# Reading an antibody interface through its mutations

The target was a bacterial DUF3303 domain-containing protein, possibly just one domain of it.

Target sequence: MRFITTFKKTKECSFGSWLKLVDDLKPHMQKNGLKLIVATETEDGTRIYDIAEAETMEGITAFMSDPEVIRMRQEAGVDTDSQEVVSAVSEYHIFQN

The binder was an antibody Fv, with heavy-chain (HC) and light-chain (LC) residues numbered sequentially along each chain.

Starting design: VH: QVQLQQSGPRLVRPSQTLSLTCAISGDYIYVFGISWSWIRQSPSRGLEWLGRTGRKRGWKNDYAVSVKSRITVNPDTSRNQFTLQLNSVTPEDTALYYCARLFQFLPDRISYFDYWGQGTLVTVSS VL: QSALTQPASVSGSPGQSITISCTGTSSDIGRYNAVSWYQQHPDKAPKVLLYEVSQRLSGVSSRFSGSKSGNTASLTISGLQAEDQADYHCSSYASGNTWVFGGGTKLTVL

The target site combined helical residues, mainly between M57 and I70, with strand residues near both ends of the sequence. All structures here were computed, and every verdict on binding was a prediction from the modeled interface, not a measurement. Each trial mutated the best design so far, the incumbent, and only improvements were carried forward.

## 1. HC F105V

HC F105V: essentially no change in predicted binding. A small branched side chain replaced an aromatic ring in CDR-H3. Neither version could be placed reliably on the target, so contacts offered no explanation.

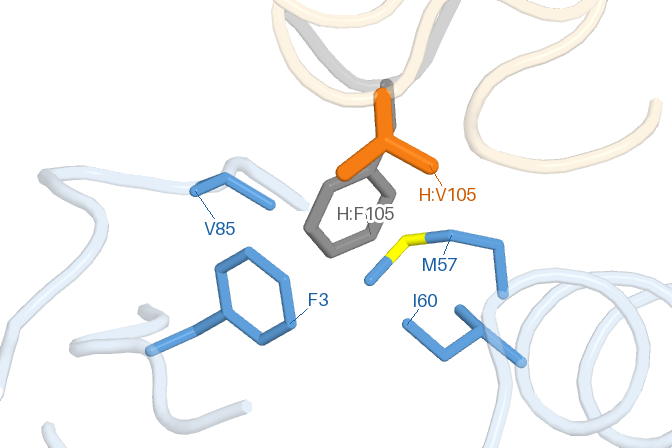
HC F105V, with the old side chain gray, the new one orange, and target F3, M57, I60 and V85 blue. Throughout, dashed lines are the polar contacts of just the one model drawn; the text counts only contacts that most of the models share.

## 2. HC R101T

The change was HC R101T, and the predicted hold on the target was looser. Threonine removed length and positive charge from this CDR-H3 position. Either might have mattered, but both poses were too uncertain to tell.

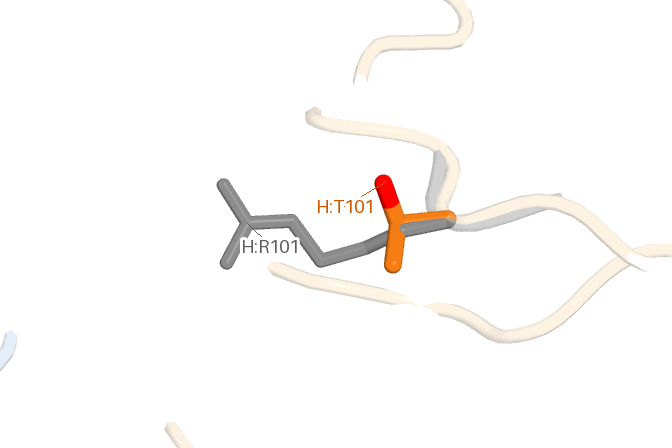
HC R101T, with the old binder overlaid on the new pose and no target residue near enough to draw.

## 3. LC Y51V

With LC Y51V, the binder was predicted to be looser than the incumbent. This framework position lost a broad ring and a hydroxyl group. Without a dependable pose for either design, the cause remained open.

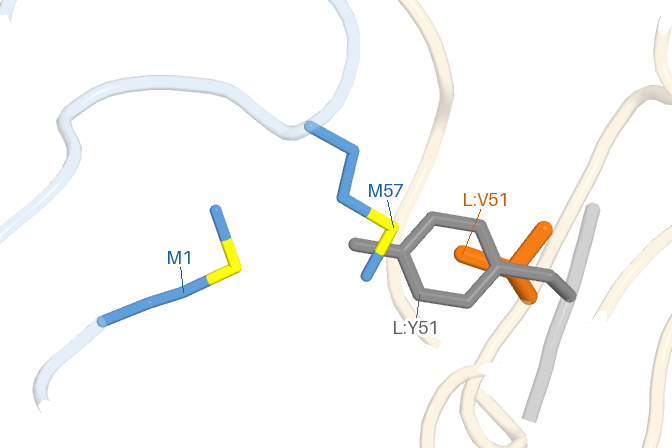
LC Y51V with target M1 and M57.

## 4. HC G33P

Introducing HC G33P increased predicted affinity, and the variant became the incumbent. The binder now adopted a credible pose, with the CDR-H1 proline resting against target M64. Glycine is flexible and has no side chain, so proline plausibly both steadied the loop and supplied a nonpolar surface for the methionine.

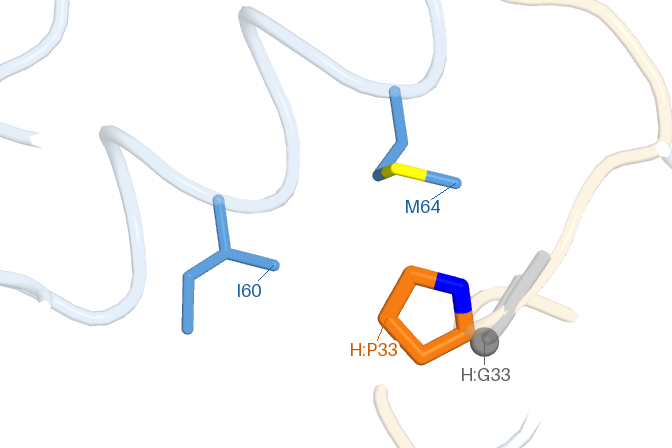
HC G33P with target I60 and M64.

## 5. HC R57K

The HC R57K variant was predicted to associate about as readily as the incumbent and was not kept. Both side chains put a positive charge in CDR-H2 near target K8, so any repulsion presumably persisted. HC V31 and F32 gained contact with target M64, without a net benefit.

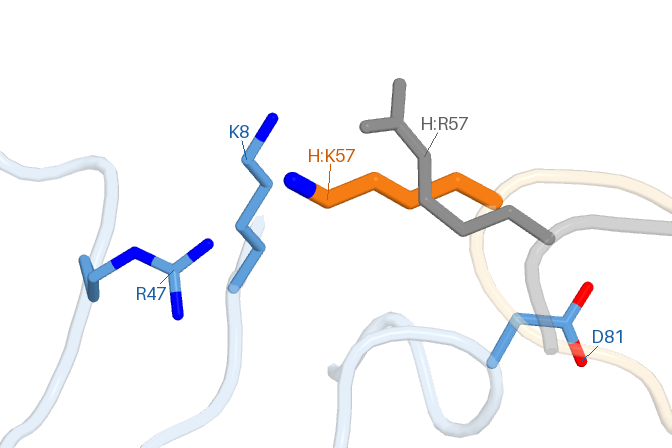
HC R57K with target K8, R47 and D81.

## 6. HC I34T

HC I34T: a better predicted binder, and the new incumbent. Both residues only grazed target T61, but their CDR-H1 neighbors gained packing: HC V31 and F32 against target M64, and HC P33 against target I60. The smaller, more polar threonine may have let the loop settle. The M64 contacts alone were an incomplete explanation, having also appeared in trial 5.

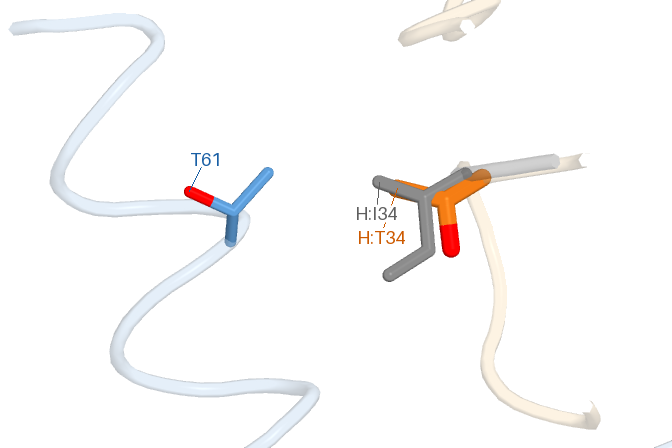
HC I34T with target T61.

## 7. HC V31M

After HC V31M, the modeled hold on the target was far looser. Valine in CDR-H1 had lain against target M64, whereas the methionine variant had no reliable pose. Both residues are hydrophobic, which suggested that valine's compact shape mattered.

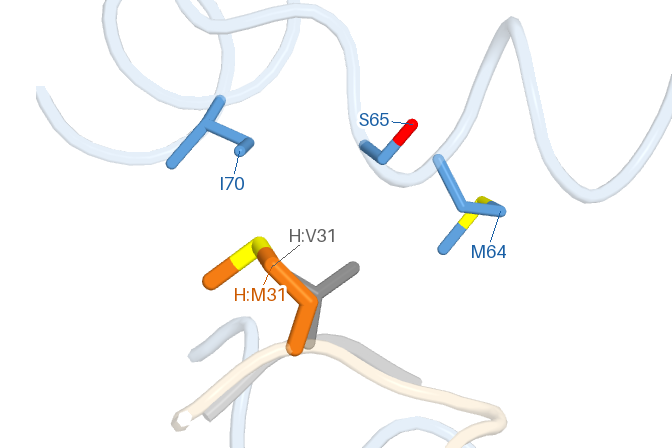
HC V31M with target M64, S65 and I70.

## 8. HC R109L

HC R109L was expected to bind less tightly than the incumbent. Arginine and leucine alike merely brushed target A88 from CDR-H3, so direct contacts did not explain the decline.

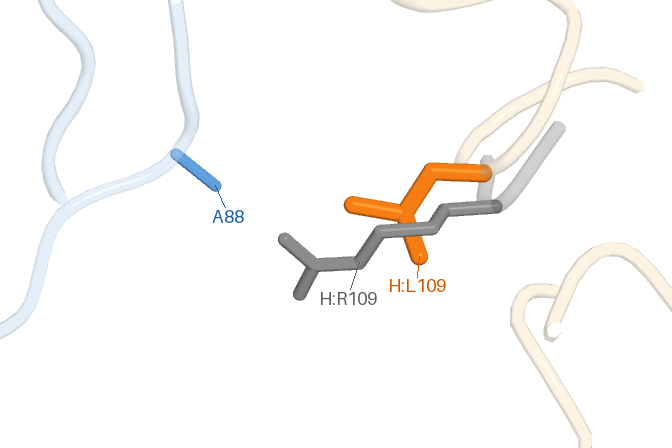
HC R109L with target A88.

## 9. HC R55Y

Introducing HC R55Y sharply decreased computed affinity. The CDR-H2 arginine had packed against target D81 and formed a salt bridge with it; with tyrosine, the pose became uncertain. A rigid, neutral ring probably suited this acidic neighborhood less well than a flexible, positive side chain.

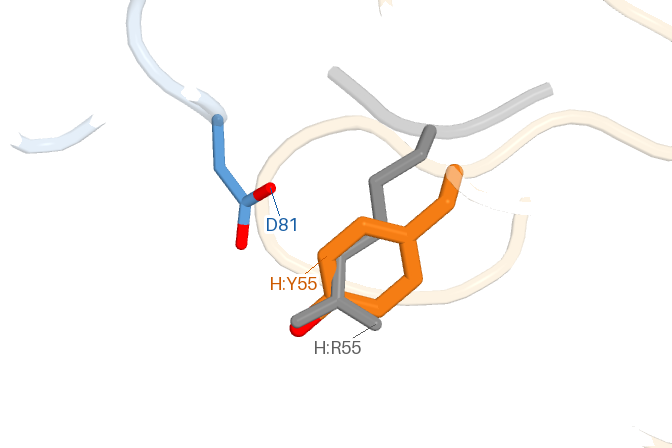
HC R55Y with target D81.

## 10. HC F32L

HC F32L: a much worse predicted binder. The CDR-H1 phenylalanine had spanned the site, from helical target M64 to Q83, E84 and V85. With leucine, no convincing pose emerged. The broad, flat ring apparently provided coverage that a smaller aliphatic group could not.

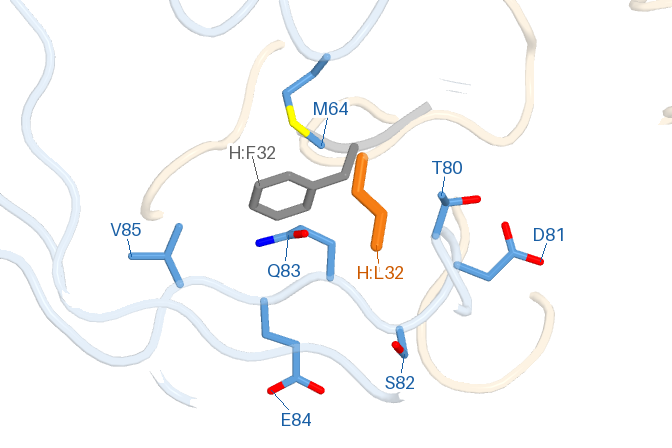
HC F32L with target M64 and T80 through V85.

## 11. HC Y28S

The change HC Y28S loosened the predicted hold. Tyrosine in CDR-H1 had leaned on target P67 and I70, while serine made no lasting target contact. It was probably too short and polar to cover this nonpolar helical patch.

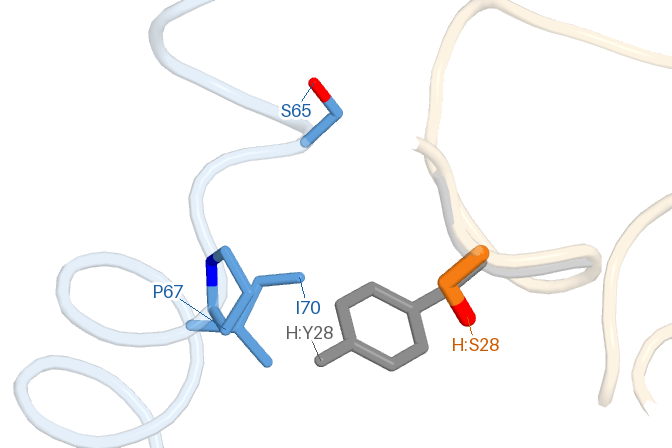
HC Y28S with target S65, P67 and I70.

## 12. HC P33L

The HC P33L variant was predicted to associate far less readily than the incumbent. Proline had nestled against target I60, but leucine left the binder without a trustworthy pose. Proline had now outperformed both glycine and a larger hydrophobic residue, suggesting that its compact ring or backbone constraint was important.

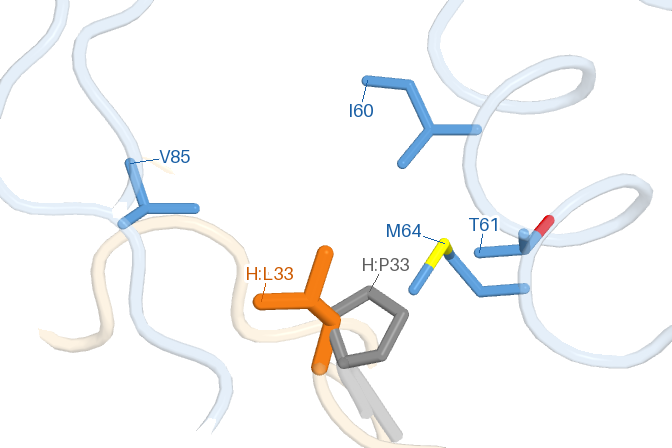
HC P33L with target I60, T61, M64 and V85.

## 13. HC W59E

HC W59E was predicted to bind more tightly than the incumbent and replaced it. Neither residue touched the target consistently. Nearby in CDR-H2, however, HC K56 gained a hydrogen bond to the backbone of target Q83, and HC R57 gained packing against target D81.

There were losses too: HC Y28 parted from target I70, HC F32 parted from target M64, and the salt bridge between HC R55 and target D81 disappeared. Exchanging a bulky aromatic for glutamate may have helped indirectly by repositioning the loop. The result also suggested that the salt bridge alone did not explain trial 9.

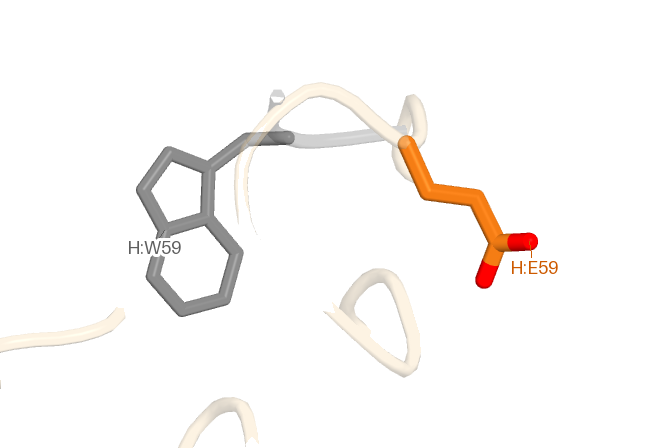
HC W59E, with no target residue near enough to draw.

## 14. HC R101Y

Introducing HC R101Y greatly decreased predicted affinity. Tyrosine kept arginine's packing against target T61 and added a hydrogen bond to it. Elsewhere, HC D27 traded its hydrogen bond to target S65 for packing, and HC Y28 and F32 regained target I70 and M64, respectively. HC V31 lost target M64, and HC K56 lost its bond to target Q83.

These mixed changes did not clearly explain so large a drop. Since threonine had also fared worse, arginine's charge or flexible reach may have mattered.

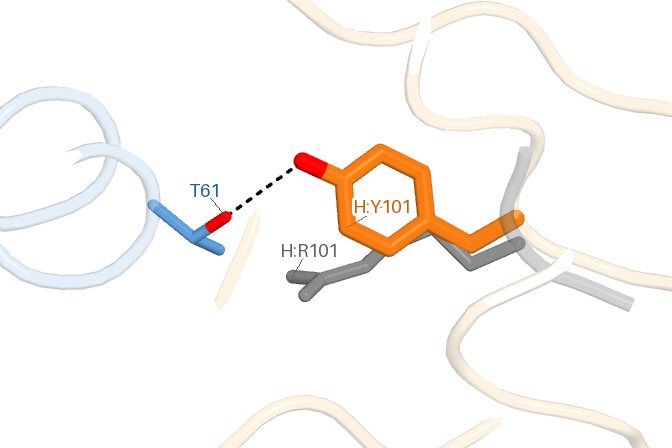
HC R101Y with target T61.

## 15. HC F105I

The HC F105I variant was predicted to associate more readily and became the incumbent. Isoleucine met the same target residues as phenylalanine, F3, I60 and V85, while HC K56 lost its backbone hydrogen bond to target Q83. A branched side chain may have fitted this hydrophobic patch better. Valine had brought no gain, perhaps because it was shorter, although it was tested in a design that lacked a settled pose.

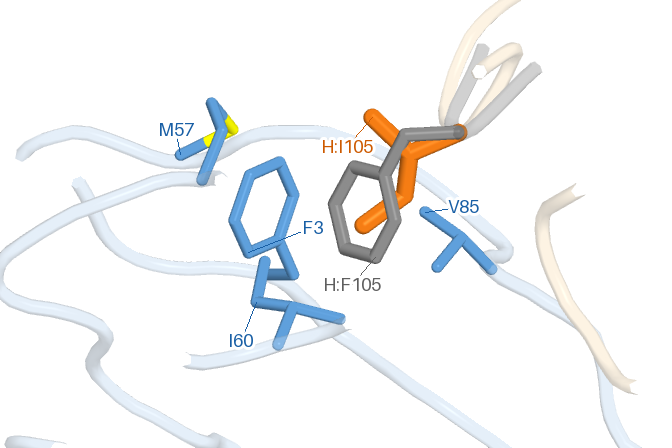
HC F105I with target F3, M57, I60 and V85.

## 16. LC L57V

LC L57V: no appreciable change in predicted binding, so the incumbent stayed. Both CDR-L2 residues only skimmed target E58. HC L106 gained packing against target S87, perhaps offsetting the hydrogen bonds lost from HC D27 to target S65 and from HC R101 to target T61.

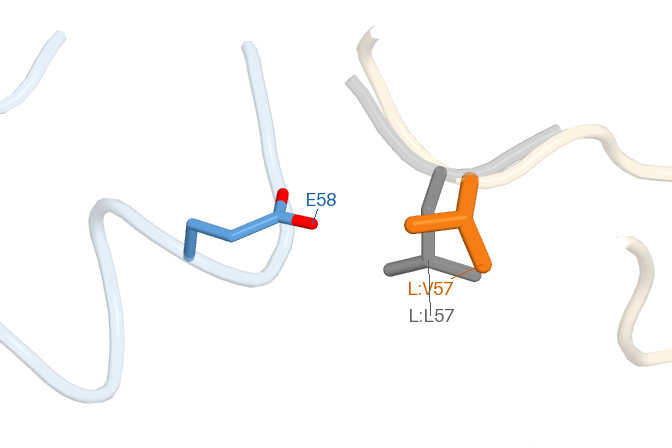
LC L57V with target E58.

## The resulting design

The best design carried HC G33P/I34T/W59E/F105I. It was predicted to bind far better than the starting design, with moderate confidence in its modeled interface.

Final sequence: VH: QVQLQQSGPRLVRPSQTLSLTCAISGDYIYVFPTSWSWIRQSPSRGLEWLGRTGRKRGEKNDYAVSVKSRITVNPDTSRNQFTLQLNSVTPEDTALYYCARLFQILPDRISYFDYWGQGTLVTVSS VL: QSALTQPASVSGSPGQSITISCTGTSSDIGRYNAVSWYQQHPDKAPKVLLYEVSQRLSGVSSRFSGSKSGNTASLTISGLQAEDQADYHCSSYASGNTWVFGGGTKLTVL

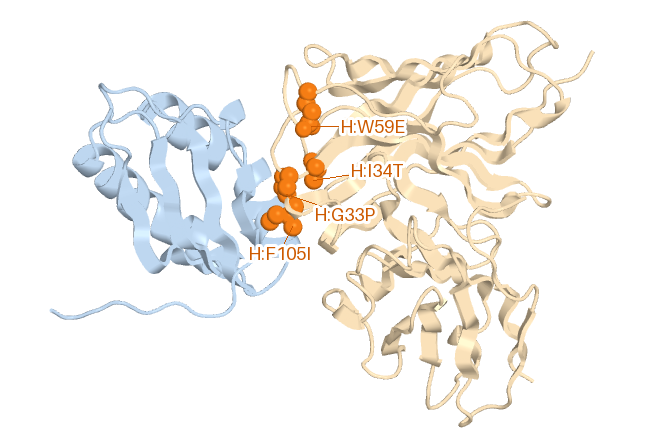
The final complex, with the target pale blue, the binder pale orange, and the HC G33P/I34T/W59E/F105I side chains as orange spheres.

## What the predictions favored

The predictions favored closely fitted nonpolar side chains over target F3, I60, M64 and V85: compact HC V31, aromatic F32, rigid P33 and branched I105. Aromatic HC Y28 extended the coverage to target I70. HC F103 and LC Y51 met target M57, HC L106 met target V85 and A88, and HC I110 met target M1, although HC positions 103, 106 and 110 were never varied.

Polar partners complemented this surface. HC K56 and R57 formed salt bridges with target E84 and D81, respectively, while HC D27, HC R101 and LC S58 hydrogen-bonded to target S65, T61 and E58. Polar HC T34 and E59 were preferred to the original hydrophobic residues despite little direct contact.

The predictions argued against enlarging HC V31 or P33, shrinking the aromatics at HC Y28, HC F32 or LC Y51, and replacing HC R55, R101 or R109 with the neutral residues tried. Overall, they favored hydrophobic side chains of matching size and shape, bordered by positive charges facing target D81 and E84.